The target is the bacterial hydrogenase 2 maturation protease.

Target sequence: MRNYKQMKNRILILGIGNVLMGDEGVGVHSIKELEKESFPENVSLLDGGTGGFHLLEYLQSYPKIIMIDATMDSKPAGTISVIKPKFASDFPKSLSAHDIGLRDLIESTAVLGDLPEMYLITVTIDNIQSMQIELSEKIKDSLTAVVEKVKEMLNNML

Starting minibinder sequence: MTYAEEQRALARFKRRVEEKAGGDPEKLRRLAGIVRRWLRSLRRRRRRHPSREVDRLIEVARQLLAAIERLLQ

Predicted structure:
């Protein structure tokens, strides 16, 4: 029976973003695309929305977490990057100054217990589009690459 | 998330904070500080872009803070 190993090796794929702000929602849209795929029983998908303290329980329950979020950096829009943060300070600043950011969630988790092994997939965006649910065409085109990156990372963790 | 689901999540958070940080004032103060920072950020967001969603999040943040502060008493 593989329940112990499966629970010890549980992996959460967490999408963060605001779907009402256009391309800032790419993390959540990525979860919707990933839901169309098949994954082993030890992999869970979570639409984390704009975040919140309800996510704290998930961050404390999984030993490994792959997060997907938008970023604004100097790279071309649609660029997919992976970083492996070890501390809250390793995360880029939240794109939305109003939302609880991953930094605050990670800081809260560290106060209350051990941090999981974390990976952050970022999708570079150029703009945030107020009151828009659809992704721009450029960022929509990147979703397939995000899905493939997640699948590649999961294969390397198994 | 419905109001009922939100209240159940808040209750689970309260229990988890008590379980992990109950009797540890330094952890509780650090967590309260993080929630206060979140609350300030939400209030700035409301000033720029008022919405029912941001009002709900402010109320959630206030309830989280109150729960942490009750444990400090």
């Amino acid at each position: 029976m593989r329940n112990y190993k499966q629970m010890k090796n549980r992996i959460l794929i967490l999408g963060i973003g605001n779907v009402l702000m256009g391309d800032e929602g790419v993390g959540v849209h990525s979860i919707k695309e990933l839901e169309k795929e098949s994954f082993p029983e030890n992999v869970s998908l979570l639409d984390g929305g704009t975040g919140g303290f309800h996510l704290l329980e998930y961050l404390q329950s999984y030993p490994k977490i792959i997060m997907i979020d938008a970023t604004m950096d100097s790279k071309p829009a649609g660029t997919i990057s992976v970083i492996k943060p070890k501390f809250a300070s390793d995360f880029p600043k939240s794109l939305s100054a109003h939302d609880i950011g991953l930094r605050d969630l990670i800081e809260s988790t560290a106060v209350l217990g051990d941090l999981p092994e974390m990976y952050l997939i970022t999708v570079t965006i150029d703009n945030i589009q107020s009151m828009q649910i659809e992704l721009s065409e450029k960022i929509k085109d990147s979703l397939t690459a995000v899905v493939e990156k997640v699948k590649e990372m999961l294969n390397n963790m198994l | 998330m419905t109001y009922a689901e939100e209240q159940r999540a808040l209750a689970r958070f309260k229990r988890r904070v008590e379980e992990k940080a109950g009797g540890d004032p330094e952890k509780l103060r650090r967590l309260a500080g993080i929630v206060r920072r979140w609350l300030r950020s939400l209030r700035r967001r409301r000033r720029r872009h008022p919405s029912r969603e941001v009002d709900r999040l402010i109320e959630v943040a206030r309830q989280l803070l109150a729960a942490i502060e009750r444990l400090l008493q």

All structures and binding effects described here are computed, and none is measured.

The first variant, K20→Y/R37→Y, is a far poorer predicted binder than the starting design. Binder K20 originally rests against target L112, while R37, in the second helix, forms salt bridges with target D104 and E107. With both charges exchanged for aromatic rings, the binder cannot be placed reliably, and the effects of the two replacements cannot be separated.

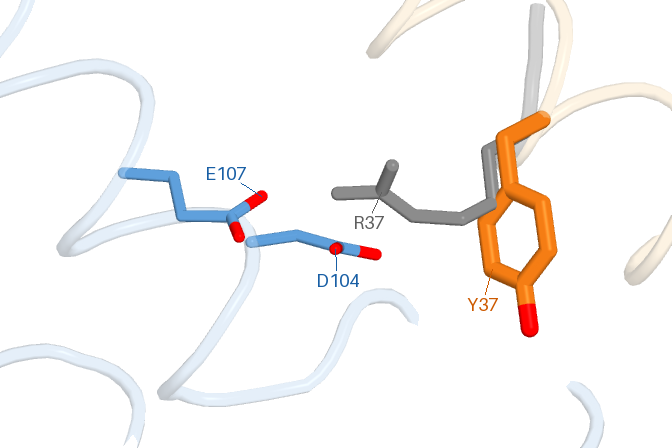
R37→Y, laid onto the earlier pose, near target D104 and E107, with the old side chain gray, the new one orange and target residues blue. Throughout, dashed lines are the polar contacts of just the one model drawn; the description keeps to bonds found in a majority of the models.

With W38→R/L42→Y, predicted binding is improved, and this variant becomes the current lead. Binder W38 lay against target F53, D99 and I100. The arginine keeps the F53 contact, meets G101 and forms a salt bridge with D104, plausibly suiting a spot where nonpolar and acidic surfaces adjoin. Binder Y42 grazes target G52, where leucine had no stable partner. The pose also shifts, packing binder R12 against target E57 and binder F13 against target L112, so neither replacement can take sole credit.

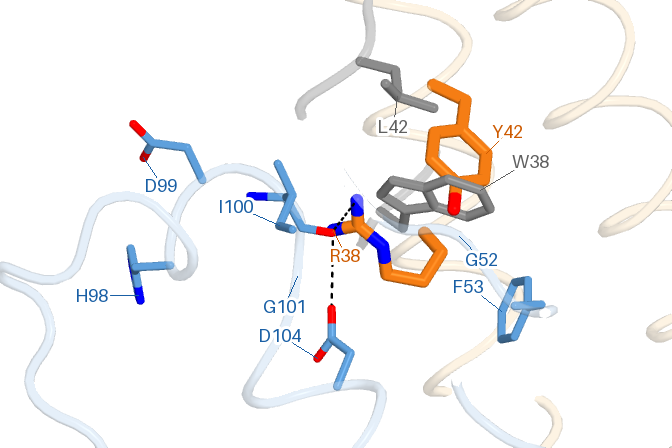
W38→R/L42→Y with target G52, F53, H98 to G101 and D104.

L31→E is computed to be highly unfavorable. In the current lead, this second-helix leucine sits against target S108 and L112, whereas the glutamate variant has no dependable pose. Burying a carboxylate against a leucine would carry a heavy cost in lost hydration.

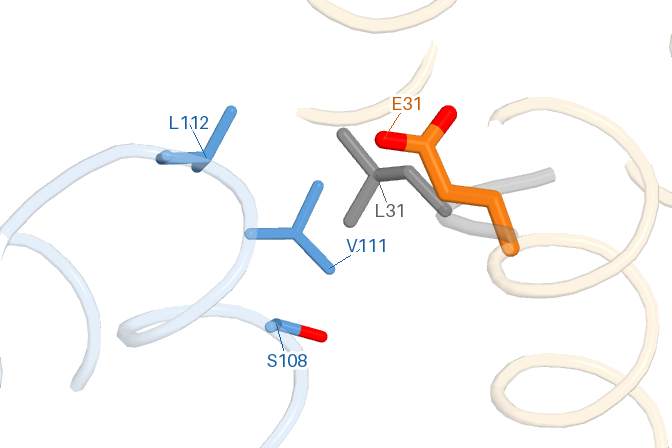
L31→E with target S108, V111 and L112.

The opposite charge, L31→R, likewise makes the modelled interaction much weaker and leaves the binding geometry uncertain. Since both charges fare badly, the surface around target S108 and L112 probably calls for a nonpolar partner.

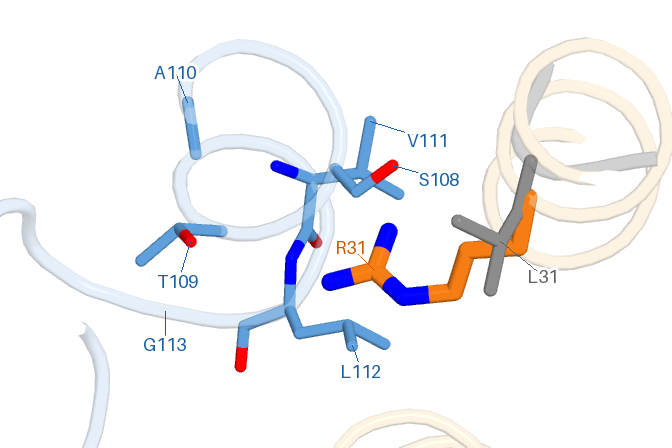
L31→R, laid onto the earlier pose, with target S108 to G113.

F13→D/R38→Y is expected to reduce affinity sharply. Binder F13, in the first helix, covers target L56 and L112, and aspartate would bring a charge to this hydrophobic patch. Tyrosine, meanwhile, cannot reproduce the salt bridge from binder R38 to target D104. No reliable complex emerges, and either change could be responsible.

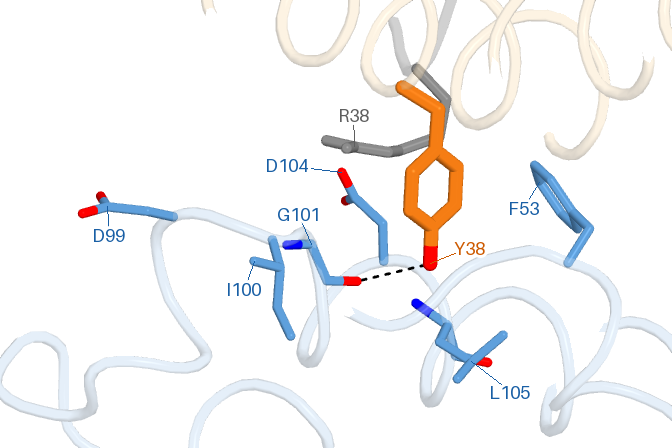
R38→Y with target F53, D99 to G101, D104 and L105.

For K27→F, predicted binding is greatly reduced. The binder's lysine leans on target V111, so a hydrophobic replacement might seem suitable, yet the variant finds no convincing pose. The contacts do not explain this, although lysine can offer its aliphatic stem while keeping its charge in water, which phenylalanine cannot.

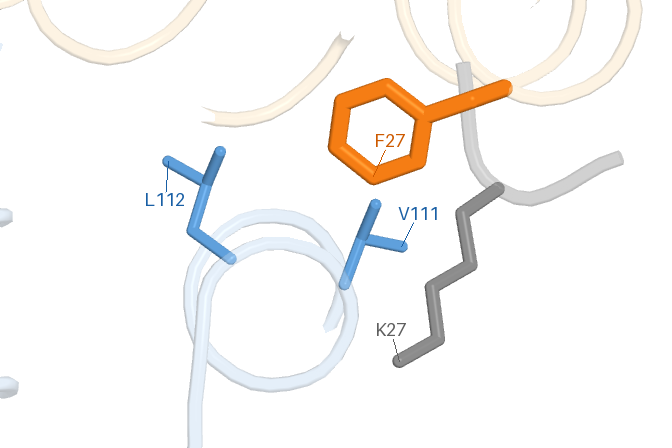
K27→F with target V111 and L112.

L57→A leaves predicted binding essentially unchanged, and the current lead is retained. This leucine in the binder's third helix only brushes target G51 and G52. Alanine gives up that touch, which appears to contribute little.

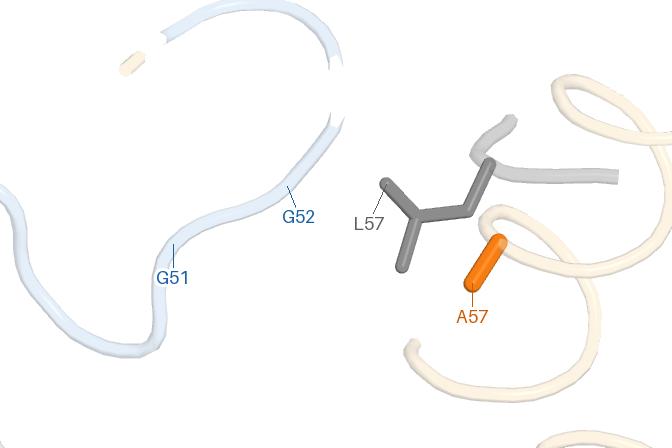
L57→A with target G51 and G52.

The I34→N variant is a poorer predicted binder. The binder's isoleucine packs against target D104 and E107, and asparagine trades this for a hydrogen bond to target S108. The new bond apparently does not repay the lost packing, a reminder that even acidic residues offer carbon surfaces for a nonpolar side chain to cover.

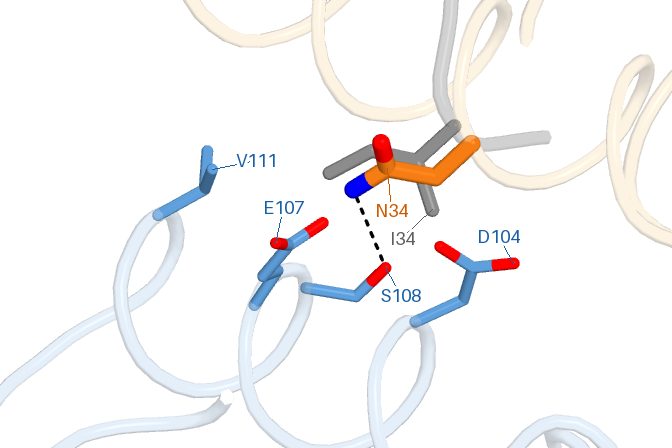
I34→N with target D104, E107, S108 and V111.

F13→L is computed to be about neutral and is not carried forward. Leucine preserves the contacts with target L56 and L112 and adds target F53. As the pose shifts, binder E6 packs against target G52 and F53 and hydrogen-bonds to the F53 backbone. In exchange, binder L31 loses target L112, and binder V35 and L64 lose target F53. These changes seem to cancel, suggesting that position 13 does not need an aromatic ring.

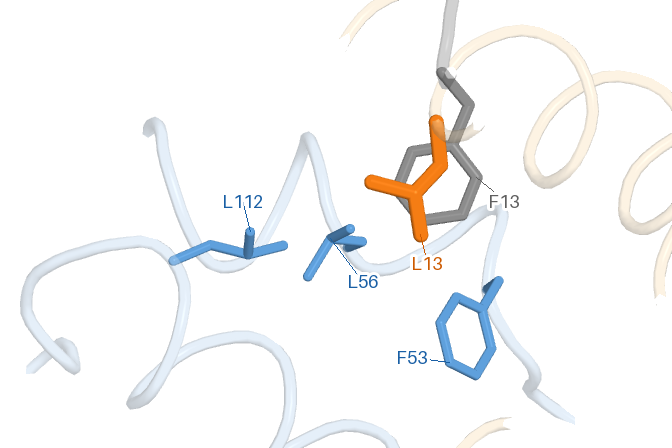
F13→L with target F53, L56 and L112, the old binder laid onto the new pose.

Under R37→E/Y42→L, the modelled interaction gets weaker. Binder position 37 loses its salt bridges to target D104 and E107, and the restored leucine at 42 no longer reaches target G52. Binder F13 also parts from target L112, as do binder V35 and R38 from target F53. Repulsion between glutamate and the target's acids is plausible, but removal of the tyrosine may matter too.

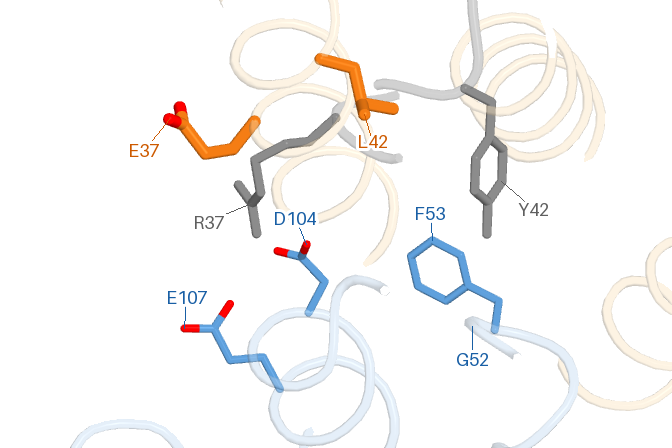
R37→E/Y42→L with target G52, F53, D104 and E107.

I34→K/R37→Y is computed to be strongly unfavorable. Both binder positions face target D104 and E107 in the current lead, the isoleucine through packing and the arginine through salt bridges. The pair in effect moves a positive charge one helical turn along, and no trustworthy pose remains to show which replacement is at fault.

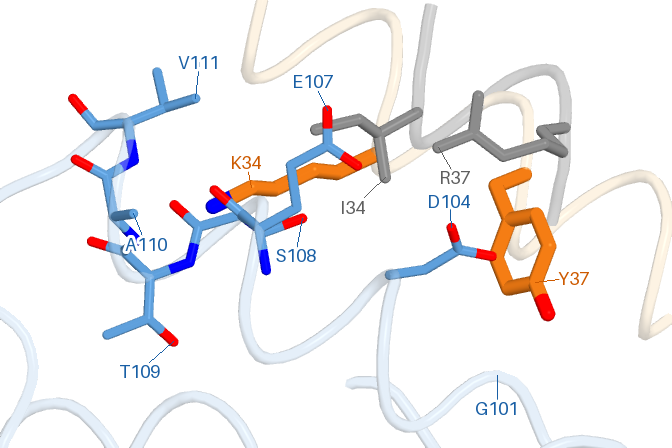
I34→K/R37→Y, laid onto the earlier pose, with target G101, D104 and E107 to V111.

Predicted binding is also much reduced by K27→M/I34→N, which alters the binder residues lying on target V111 and on D104 and E107 and leaves the pose unresolved. Because I34→N alone was less damaging, methionine probably adds to the loss, consistent with the earlier result of removing the charge at 27.

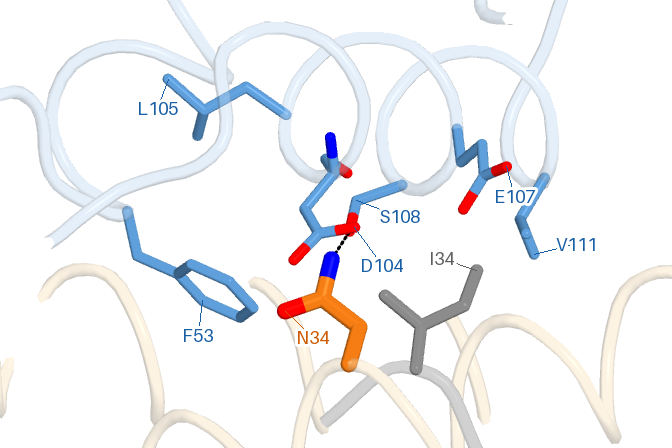
I34→N with target F53, D104, L105, E107, S108 and V111.

On its own, I34→K gives a far poorer predicted binder with no well-defined placement. This replacement is therefore sufficient for a loss like that of I34→K/R37→Y. Although lysine would seem to complement target D104 and E107, both it and asparagine suggest that the site prefers compact nonpolar packing.

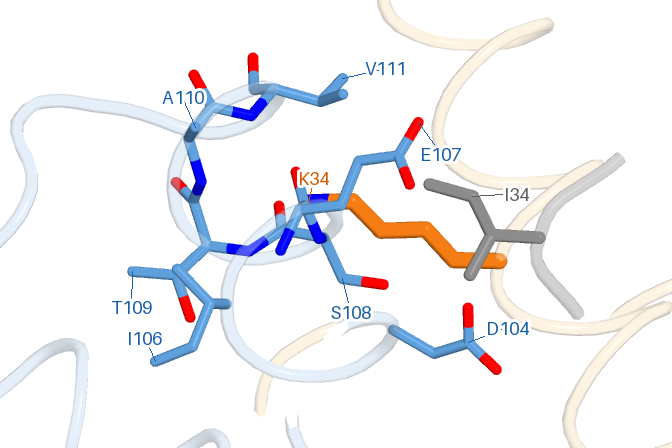
I34→K, laid onto the earlier pose, with target D104 and I106 to V111.

R37→W/V60→S is expected to reduce affinity severely. Tryptophan puts a bulky, uncharged ring where binder R37 paired with target D104 and E107, while serine replaces a third-helix valine that lightly touches target F53. The complex is too uncertain to apportion the loss.

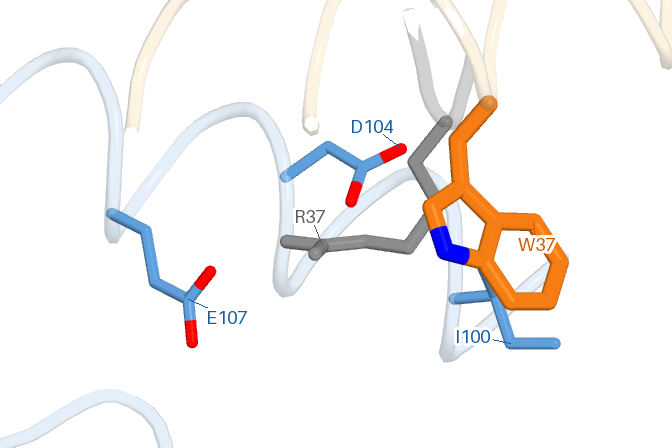
R37→W with target I100, D104 and E107.

With K20→R/R38→H, the modelled interaction becomes much weaker, although most contacts persist. Binder R20 still lies on target L112 and adds a hydrogen bond to its backbone. Binder H38 still packs against target F53, G101 and D104, but the salt bridge to D104 becomes a hydrogen bond. Losing that charge pair may contribute, though the contacts hardly account for so large a drop, and neither replacement is tested alone.

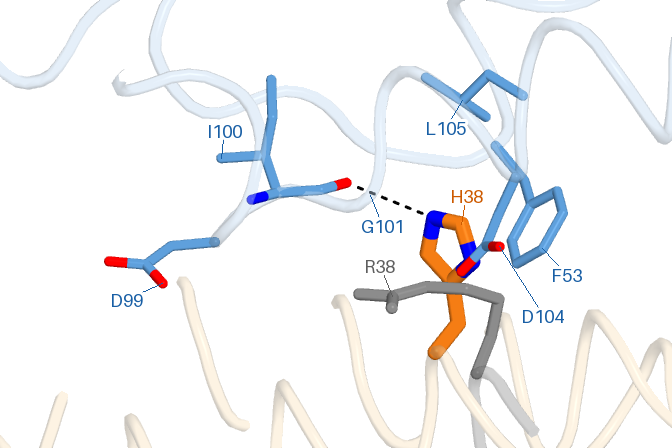
R38→H with target F53, D99 to G101, D104 and L105.

R37→K is expected to enhance affinity greatly, and the variant becomes the current lead. Unexpectedly, lysine makes no lasting target contact, giving up the arginine's salt bridges to D104 and E107. The gains lie elsewhere: binder R16 forms a salt bridge with target E57, binder K20 hydrogen-bonds to target Q60, and binder V60 packs against target F53. Lysine may let the helices settle more favorably while keeping a positive charge near the acids, but its own contacts do not explain the benefit.

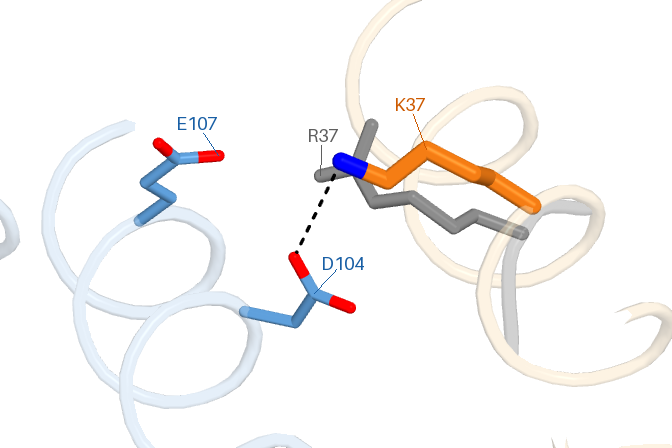
R37→K with target D104 and E107.

The best design overall thus carries R37→K/W38→R/L42→Y. It is a far better predicted binder than the starting design, and its interface is modelled with confidence.

Final sequence: MTYAEEQRALARFKRRVEEKAGGDPEKLRRLAGIVRKRLRSYRRRRRRHPSREVDRLIEVARQLLAAIERLLQ

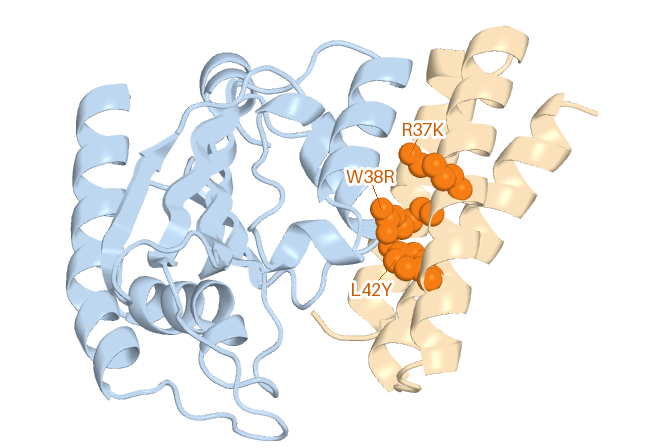
The whole final complex, with the target pale blue, the binder pale orange and side chains that differ from the start as orange spheres.

For this target, the predictions favor a nonpolar center bordered by basic side chains. Binder position 13 takes phenylalanine or leucine against target L56 and L112, binder L31 covers target S108 and L112, and binder I34 lies across target D104 and E107. Binder V35, V60, A61 and L64 gather around target F53, whereas binder position 57 tolerates trimming.

At the border, the favored binder has R38 pairing with target D104, accompanied by Y42, which in the final model packs on target I100 and hydrogen-bonds to its backbone. Binder R12 and R16 pair with target E57, and binder K20 and K27 rest on target L112 and V111, respectively. At binder position 37, lysine is preferred even without a direct contact.

The predictions disfavor charge at binder position 31, asparagine or lysine at 34, and phenylalanine, probably also methionine, at 27. Aspartate at 13, acidic or aromatic residues at 37, and tyrosine or histidine at 38 also warrant caution, although they appear only in combined replacements.